# Designing a Minibinder for Coatomer Subunit Gamma-2

Target, coatomer subunit gamma-2 from Amniota (possibly one domain of it): MLINLSFSLTKDMTGKEDVYRGPAIRALCRITDGTMLQAIERYMKQAIVDKVSSVSSSALVSSLHMMKISYDVVKRWINEAQEAASSDNIMVQYHALGVLYHLRKNDRLAVSKMLNKFTKCGLKSQFAYCMLIRIASRLLRESEDG

Starting binder, a minibinder of 74 residues: SDDDDDDDDRRRRRRSLYRIIARLAVQLLRSLARASEGDDDDYRFFMRNNRRALRSAARIAARAFRYLKREDDQ

Backbone model:
């Protein structure tokens, strides 16, 4: 039953109908386990960098949830998330930065490098700037607790 | 505490983070100023849905600016 549903959702997420692709990705996220996540990995990587921003944004939001299932599989999508962080769409950019942060949040040096990189480039999303400020504040709080 | 490199490294990292926050805050303000002069719909949507996030960012930025001013005055 779950395999048949996941096959149907995978067909929807790779189809031409944009209105079905985003919802399919989010639905797949809710039923995915570790084995299924590996099977759909290629489609998730393609969705993250999809030209249609609603698909890309859904894939990035779903990636945040899928980290709880398998951090190691989602970590393999880091290059796609980095590409999506350069998006002209403000919500895609915001969610891509969220994925990049959560993949690195236990490595303070990696988070610092991320902050330095994005401080130097012009971001379109005011949401992204607010997120980066809060991330930097969190690093400050952690160093003060020392 | 000790009087060696660990304390200097901690102070240097703290100052670097405050500088990053200040730079990001300036970039945020510039982005908001451009939005308010241009398309009102994007600006209105952002302000309405992110008032709490903006207030939090402003408080953090104010602390960073005060810290950096004290460092310059010493």

Coatomer coats vesicles that carry cargo within the cell. The target site is mostly helical. Its greasy part includes Leu115, Phe118, Tyr129, Cys130, Leu132, Ile133, Ala136, Leu139 and Leu140; polar and charged residues such as Thr119, Gln126, Arg134 and Glu144 lie among them.

The binder meets this surface with two helices. In helix 1, Leu17, Ile20, Ile21, Leu24 and Leu28 face the target, with Gln27 and Ser31 adding hydrogen bonds. In helix 2, Phe46, Ala57 and Ile60 make contact.

Everything here, structures and outcomes alike, comes from computer models; no experiment has checked any of it. Each candidate is compared with the incumbent, the best design so far, which at first is the starting binder.

## Candidate 1

Q: What does Y18G/L24F/Q27T do? In the incumbent, binder Tyr18 rests on target Leu140. Leu24 sits among target Thr119, Tyr129, Leu132 and Ile133, while the Gln27 side chain hydrogen-bonds to the backbone of Thr119 and lies against Tyr129.

A: Predicted binding is much weaker, so the incumbent stays. The model finds no reliable placement for the new side chains. One possible reason is that glycine and threonine offer less side chain than the residues they replace, but the mutations are not separated.

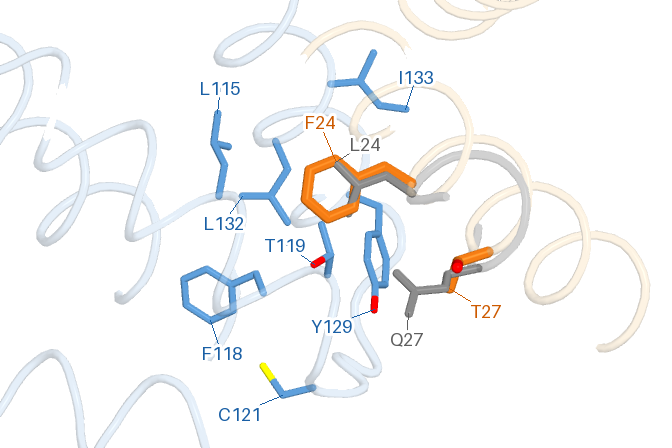
Close-up of L24F and Q27T, with old side chains in gray, new ones in orange and target residues, including Thr119, Tyr129 and Ile133, in blue. Dashes in these pictures mark polar contacts in a single prediction; the description keeps to bonds found in a majority of the models.

## Candidate 2

Q: How does Y18R/L28V/L32Y fare? Tyr18 touches target Leu140, Leu28 packs against Gln126, Tyr129 and Cys130, and Leu32 covers Gln126.

A: The combination is predicted to be strongly damaging, and the incumbent is kept. Arg18 still reaches Leu140 and gains a salt bridge with target Glu144. However, Val28 loses Gln126, Tyr32 only grazes it, and the unchanged Ile20 loses Leu115. Valine's smaller size may explain part of the lost contact; the new salt bridge does not rescue the set.

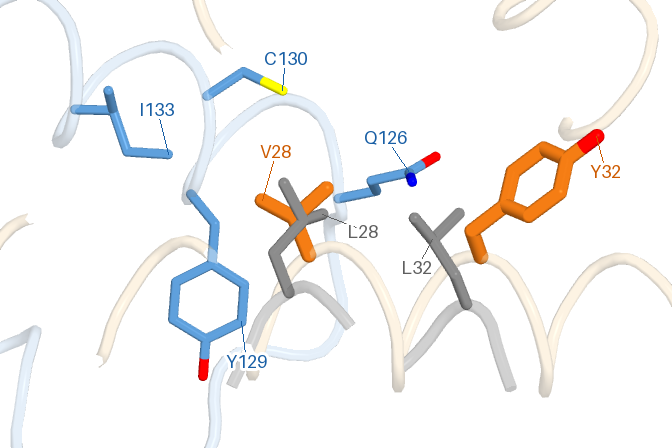
Close-up of L28V and L32Y beside target Gln126, Tyr129, Cys130 and Ile133.

## Candidate 3

Q: What follows from S1G/S31D/N50D? Ser1 is in a loop and has no lasting contact with the target. Ser31 hydrogen-bonds to target Gln126 and packs on it, and Asn50 lies against Phe127.

A: Predicted binding is weaker, and the incumbent holds its place. Asp31 makes only slight contact with target Leu123, Gln126 and Tyr129, while Asp50 keeps Phe127 and Leu17 gains Ala136. Gly1 remains free of the target. A likely factor is the negative charge at 31, which gains no clear partner.

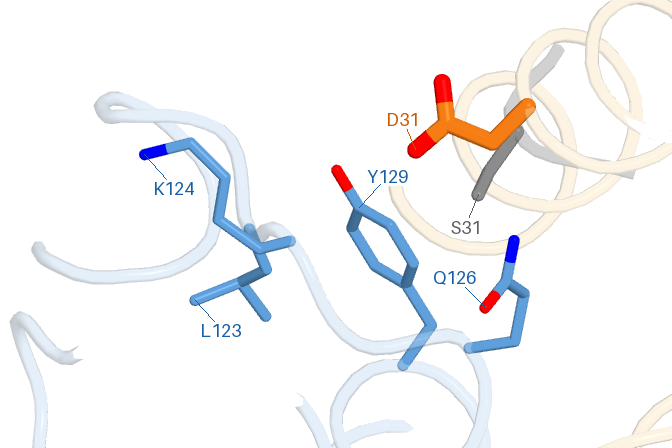
Close-up of S31D near target Leu123, Lys124, Gln126 and Tyr129.

## Candidate 4

Q: Can the helices accept I20W/I21V/L54F? Ile20 packs on target Leu115 and Ile21 on Ala136, while Leu54 in helix 2 just brushes Cys130.

A: No: predicted binding is much weaker, and the incumbent remains. No dependable pose emerges, so new contacts cannot be described. Tryptophan and phenylalanine are bulkier than the residues they replace, and a poor fit is a reasonable guess.

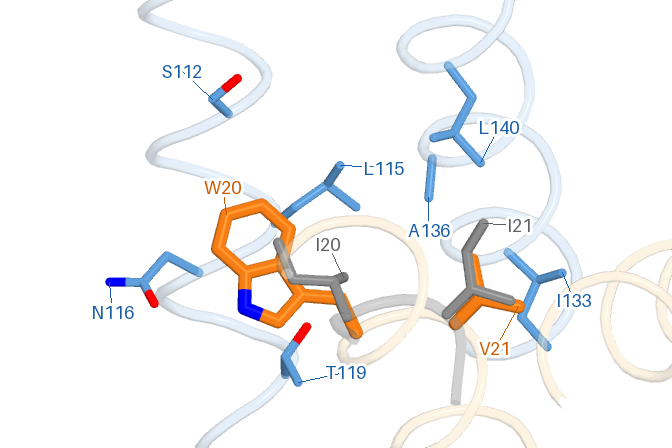
Close-up of I20W and I21V with target Leu115, Thr119, Ile133 and Ala136 among the residues drawn.

## Candidate 5

Q: What is the effect of L24K/L32R/I60L? Leu24 sits among target Thr119, Tyr129, Leu132 and Ile133. Leu32 packs on Gln126, and Ile60 on Ile133, Arg134 and Ser137.

A: This candidate is predicted to be far worse than the incumbent, which is retained. The model cannot place the altered side chains with confidence. Putting positive charge at 24, against a largely apolar patch, is probably costly, although the other mutations may contribute.

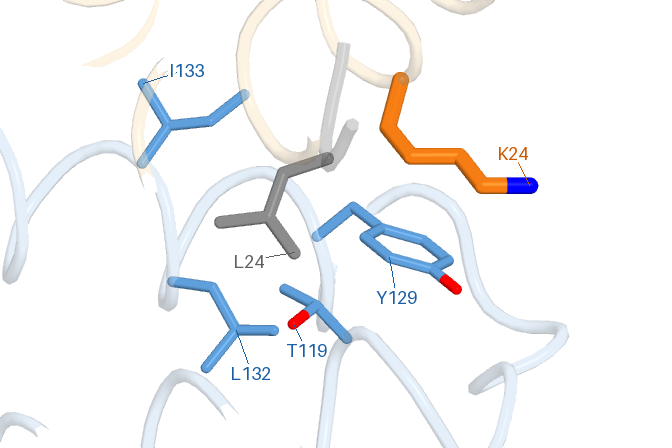
Close-up of L24K beside target Thr119, Tyr129, Leu132 and Ile133.

## Candidate 6

Q: How does L24M/A25V/Q27G compare? Leu24 contacts target Thr119, Tyr129, Leu132 and Ile133, and Ala25 only skims Ile133. Gln27 hydrogen-bonds to the Thr119 backbone and packs on Tyr129.

A: Predicted binding falls a long way, leaving the incumbent unchanged. Met24 keeps its neighbors and adds Phe118, and Val25 packs more fully on Ile133. Gly27 merely grazes Tyr129, and Ile60 loses Arg134. Since glycine has no side chain to hydrogen-bond with, that loss may outweigh the gains.

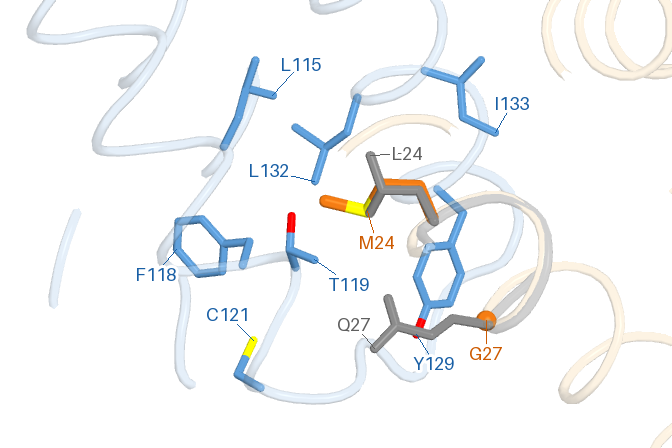
Close-up of L24M and Q27G near target Phe118, Thr119, Tyr129, Leu132 and Ile133.

## Candidate 7

Q: What does A25V/N50Y/I60V change? Ala25 skims target Ile133, Asn50 packs on Phe127, and Ile60 touches Ile133, Arg134 and Ser137.

A: The set is predicted to be damaging, though not drastically, and the incumbent stays in front. Val25 packs on Ile133 and Tyr50 keeps Phe127, but Val60 loses Arg134. Elsewhere, Arg14 gains Ser143 and Ser31 stops packing on Gln126. Valine's shorter side chain plausibly explains the reduced reach at 60.

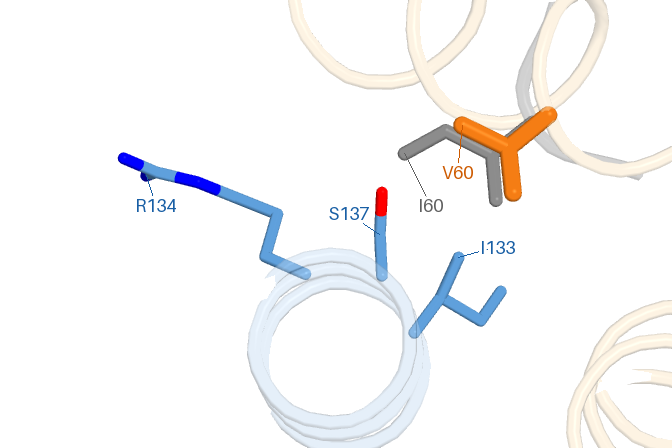
Close-up of I60V beside target Ile133, Arg134 and Ser137.

## Candidate 8

Q: Is L17F/I21F/L32R accommodated? Leu17 packs on target Leu139 and Leu140, Ile21 on Ala136, and Leu32 on Gln126.

A: Predicted binding is much weaker, and nothing is carried forward. There is no trustworthy position for the new residues. The larger aromatic rings may fit poorly, but the charge introduced at 32 could equally matter.

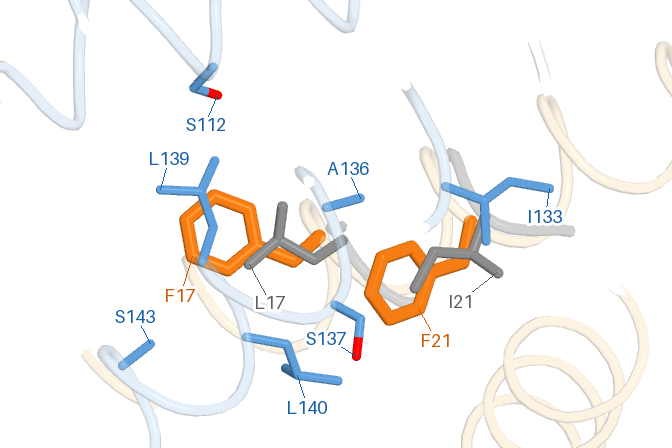
Close-up of L17F and I21F with target Ala136, Leu139 and Leu140 among the residues drawn.

## Candidate 9

Q: And Y18F/L24M/A25R? Tyr18 rests on target Leu140, Leu24 sits among Thr119, Tyr129, Leu132 and Ile133, and Ala25 brushes Ile133.

A: A large loss of binding is predicted, so the incumbent survives. Again the modelled interface is too uncertain to read. Arginine is far larger than alanine and charged, which may suit the neighborhood of Ile133 badly.

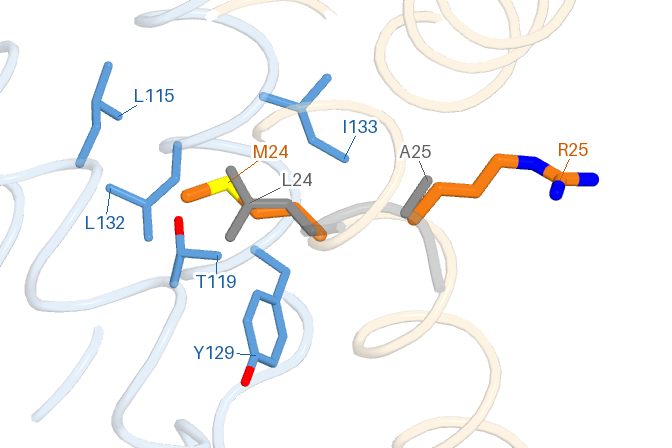
Close-up of L24M and A25R near target Leu115, Thr119, Tyr129, Leu132 and Ile133.

## Candidate 10

Q: What comes of R10Q/Y18L/I20L? Arg10 lightly touches target Ser143, Tyr18 packs on Leu140, and Ile20 on Leu115.

A: Predicted binding is much weaker, and the incumbent is not replaced. Yet Gln10 gains a side-chain hydrogen bond to the Ser143 backbone, Leu18 keeps Leu140, and Leu20 keeps Leu115 while adding Thr119. These contacts do not explain the result.

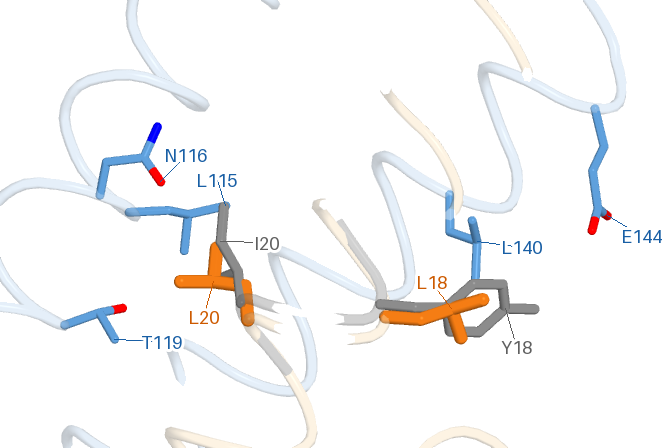
Close-up of I20L and Y18L beside target Leu115, Asn116, Thr119, Leu140 and Glu144.

## Candidate 11

Q: How well does I21Y/L24E/I60F do? Ile21 packs on target Ala136, Leu24 on Thr119, Tyr129, Leu132 and Ile133, and Ile60 on Ile133, Arg134 and Ser137.

A: It is predicted to be severely damaging, and the incumbent stands. No firm pose is available. A negative charge at 24 is likely to sit poorly among apolar neighbors, though the bulkier residues at 21 and 60 may also play a part.

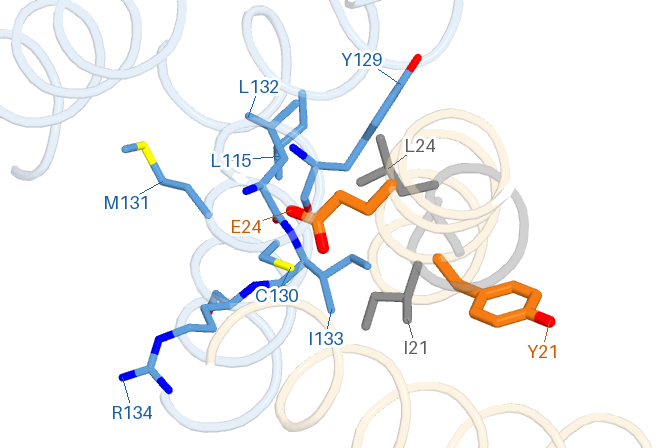
Close-up of L24E and I21Y, laid onto the earlier design's pose, with target Tyr129, Leu132 and Ile133 among the residues drawn.

## Candidate 12

Q: What does Y18H/S36R/S56R bring? Tyr18 packs on target Leu140, Ser36 has no lasting contact, and Ser56 in helix 2 just touches Arg134.

A: Predicted binding is stronger, and all of these mutations enter the new incumbent. His18 keeps Leu140, and Arg36 still has no lasting contact. Arg56 packs on target Arg134, despite like charge there and at Arg141. The contacts do not explain the gain, nor show which mutation brings it.

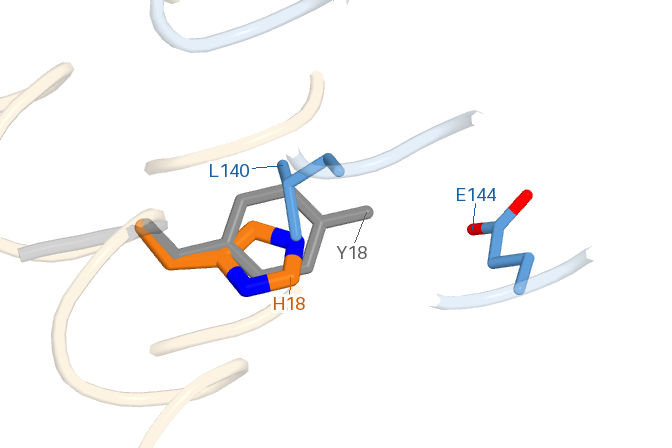
Close-up of Y18H near target Leu140 and Glu144.

## Candidate 13

Q: Does the updated incumbent take L17R/L24Y/F46H? Leu17 packs on target Leu139 and Leu140, Leu24 on Thr119, Tyr129, Leu132 and Ile133, and Phe46 on Gln126 and Phe127.

A: Predicted binding is much weaker, so the incumbent is unchanged. The new side chains have no confident placement. All of the replacements are more polar than the originals, a probable drawback where the leucines meet apolar surface.

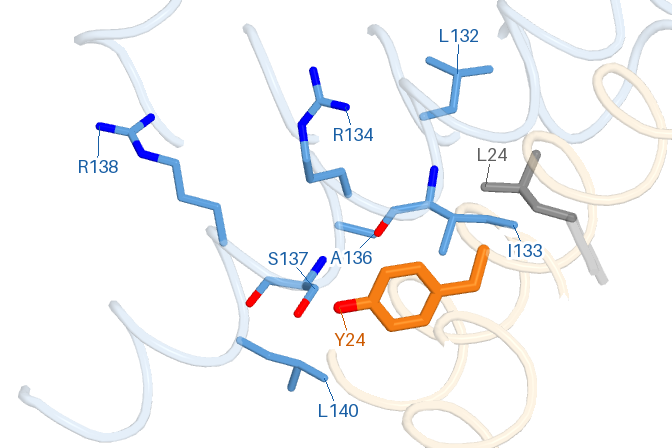
Close-up of L24Y, laid onto the earlier design's pose, with target Leu132, Ile133 and Ala136 among the residues drawn.

## Candidate 14

Q: What is the result of S31L/N50G/R56S? Ser31 hydrogen-bonds to target Gln126 and packs on it. Asn50 lies on Phe127, and Arg56 packs on Arg134 near like charge. R56S restores the original serine.

A: The set is predicted to be advantageous and becomes the incumbent, with His18 and Arg36 retained. Leu31 packs on target Lys124, Ser125, Gln126 and Tyr129. Gly50 only grazes Phe127, and Ser56 has no lasting contact. Ile20 gains Thr119, Leu24 gains Phe118, and Phe45 gains Met91. Leucine's larger apolar side chain may favor the broader contact at 31, but the mutations' effects remain unseparated.

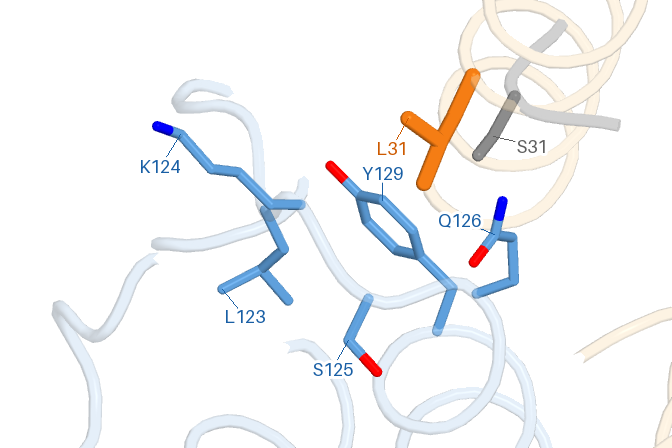
Close-up of S31L beside target Leu123, Lys124, Ser125, Gln126 and Tyr129.

## Candidate 15

Q: What happens with I20Y/G50Q/A53L? Ile20 now packs on target Leu115 and Thr119, Gly50 grazes Phe127, and Ala53 touches Cys130.

A: Predicted binding is much weaker, and the incumbent keeps its glycine at 50. Tyr20 hydrogen-bonds to target Asn116 and packs there, but gives up Leu115 and Thr119. Gln50 packs on Phe127, Leu53 keeps Cys130, and Leu24 loses Phe118. Trading apolar contact for a polar one at 20 may be unfavorable.

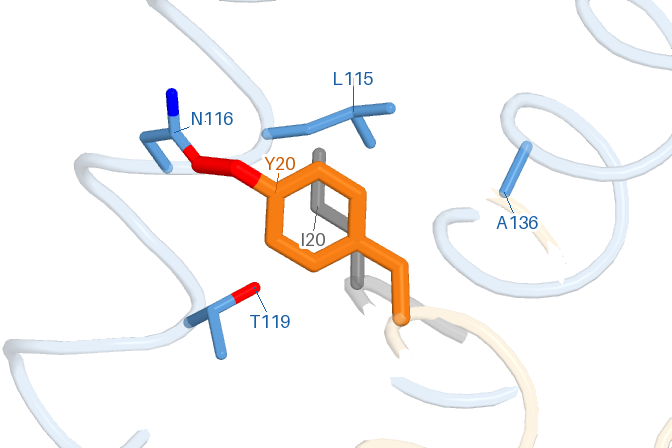
Close-up of I20Y near target Leu115, Asn116, Thr119 and Ala136.

## Candidate 16

Q: How is L17M/L28R/N49V received? Leu17 packs on target Leu139 and Leu140, Leu28 on Gln126 and Tyr129, and Asn49 brushes Phe127.

A: It is predicted to be highly damaging; the incumbent remains. Met17 adds Ala136, Arg28 gains a hydrogen bond to Gln126 while keeping its packing, and Val49 packs on Phe127. Asp42 loses Ile90. Most local contacts look sound, so they leave the result largely unexplained; charge at 28 is one possible cost.

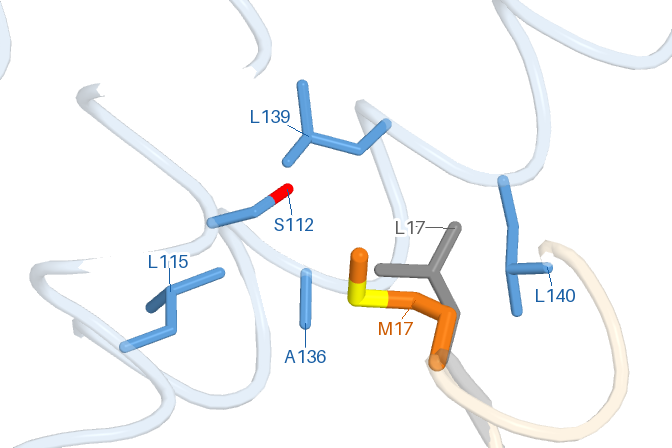
Close-up of L17M with target Ala136, Leu139 and Leu140 among the residues drawn.

## Candidate 17

Q: Are the helix 2 mutations F45Y/F46Y/I60L tolerated? Phe45 packs on target Met91 and Phe127, Phe46 on Gln126, Phe127 and Cys130, and Ile60 on Ile133, Arg134 and Ser137.

A: Predicted binding is weaker, so the incumbent goes on. Tyr45 loses its lasting target contacts and Tyr46 loses Cys130, whereas Leu60 keeps all of its neighbors. Ile21 gains Ser137, and Asp42 loses Ile90. The added hydroxyl groups may make the tyrosines less suited to this apolar contact.

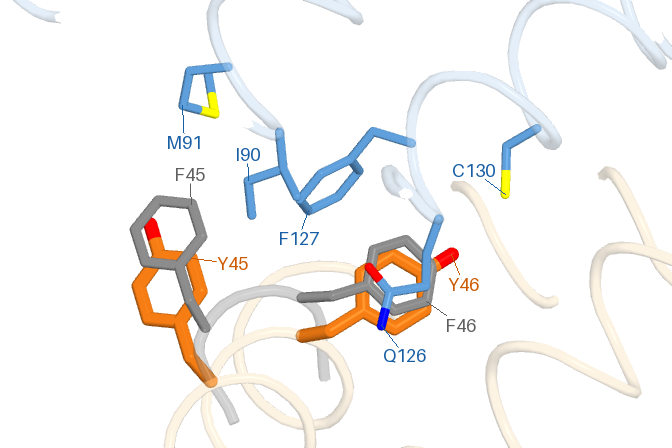
Close-up of F46Y and F45Y beside target Ile90, Met91, Gln126, Phe127 and Cys130.

## Candidate 18

Q: What does R13E/I20V/A25K yield? Arg13 lies near the like-charged target Arg108, Ile20 packs on Leu115 and Thr119, and Ala25 skims Ile133.

A: Predicted binding is much weaker, and the incumbent is retained. Glu13 does form a salt bridge with target Arg108, and Arg10 hydrogen-bonds to the Gly146 backbone. Leu17 gains Ala136, but Val20 only grazes Thr119 and Ala136, Lys25 still just skims Ile133, and Leu24 loses Phe118. Valine's smaller size may weaken packing at 20, a loss the salt bridge does not offset.

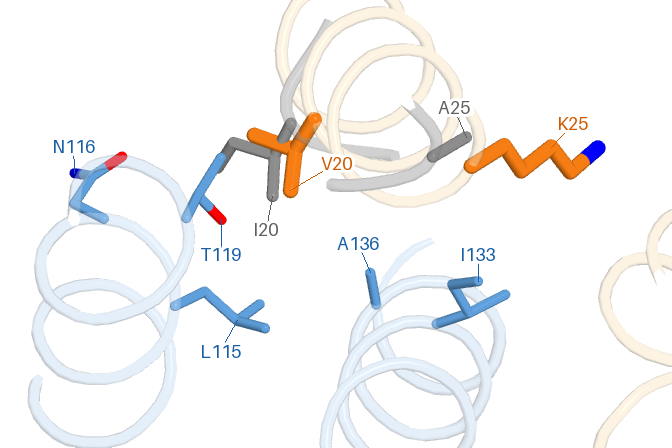
Close-up of I20V and A25K near target Leu115, Asn116, Thr119, Ile133 and Ala136.

## Candidate 19

Q: What about R13I/I21V/F45M? Arg13 sits near target Arg108, Ile21 packs on Ala136, and Phe45 touches Met91 and Phe127.

A: The combination is predicted to be damaging, and the incumbent stays. Ile13 has no lasting contact, Val21 only grazes Ile133 and Ala136, and Met45 keeps Phe127 but loses Met91. Arg10 gains Gly146. Reduced apolar packing at 21 and 45 is a plausible reason.

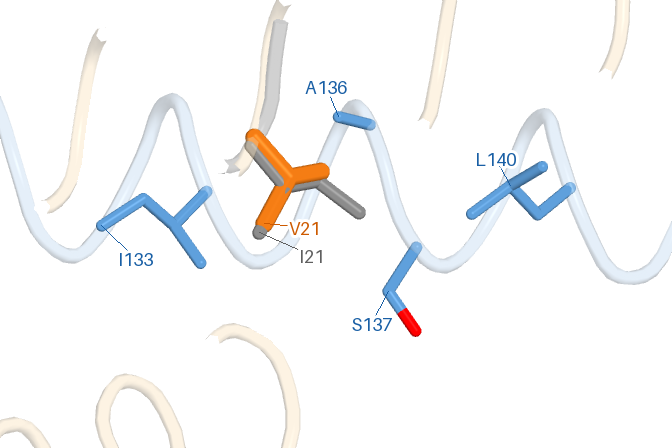
Close-up of I21V beside target Ile133, Ala136, Ser137 and Leu140.

## The best design

The overall best is the incumbent set by candidate 14. It differs from the starting binder by Y18H/S31L/S36R/N50G, and its predicted binding is much stronger.

Final binder: SDDDDDDDDRRRRRRSLHRIIARLAVQLLRLLARAREGDDDDYRFFMRNGRRALRSAARIAARAFRYLKREDDQ

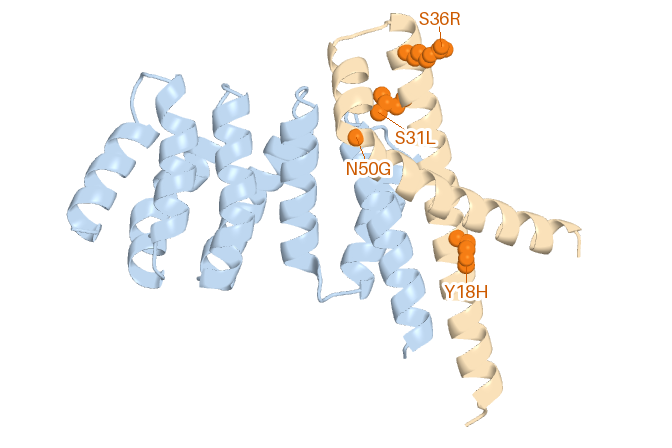
The whole final complex, with the target in pale blue, the binder in pale orange and the side chains that differ from the start as orange spheres.

## What this target wants from a binder

The predictions favor a continuous apolar face on helix 1. Leu17, Ile20, Ile21, Leu24 and Leu28 cover the target from Leu115 to Leu140, and every set that alters one of them is predicted to be weaker. Those sets always hold other mutations, so the cost of each position is uncertain. Even similar apolar replacements appear in losing sets, which makes keeping the original residues the cautious choice.

Beside that face, Gln27 supplies a side-chain hydrogen bond to the Thr119 backbone; both sets that remove it lose heavily. At 31, the set with leucine is favored and the set with aspartate is not, which suggests apolar reach toward Tyr129. Histidine at 18 appears in a winning set, while glycine, arginine, phenylalanine and leucine appear in losing ones, for reasons the contacts leave unclear.

On helix 2, Phe45 and Phe46 suit Met91, Phe127 and Cys130, and Ile60 reaches Ile133, Arg134 and Ser137. Glycine at 50 is acceptable within a winning set, so strong contact there seems unnecessary.

The predictions advise against charge at 24 and 28, oversized residues at 20 and 21, and counting on a new salt bridge or hydrogen bond to repay lost apolar packing. Because mutations were tried together, single changes would be the clearest next test.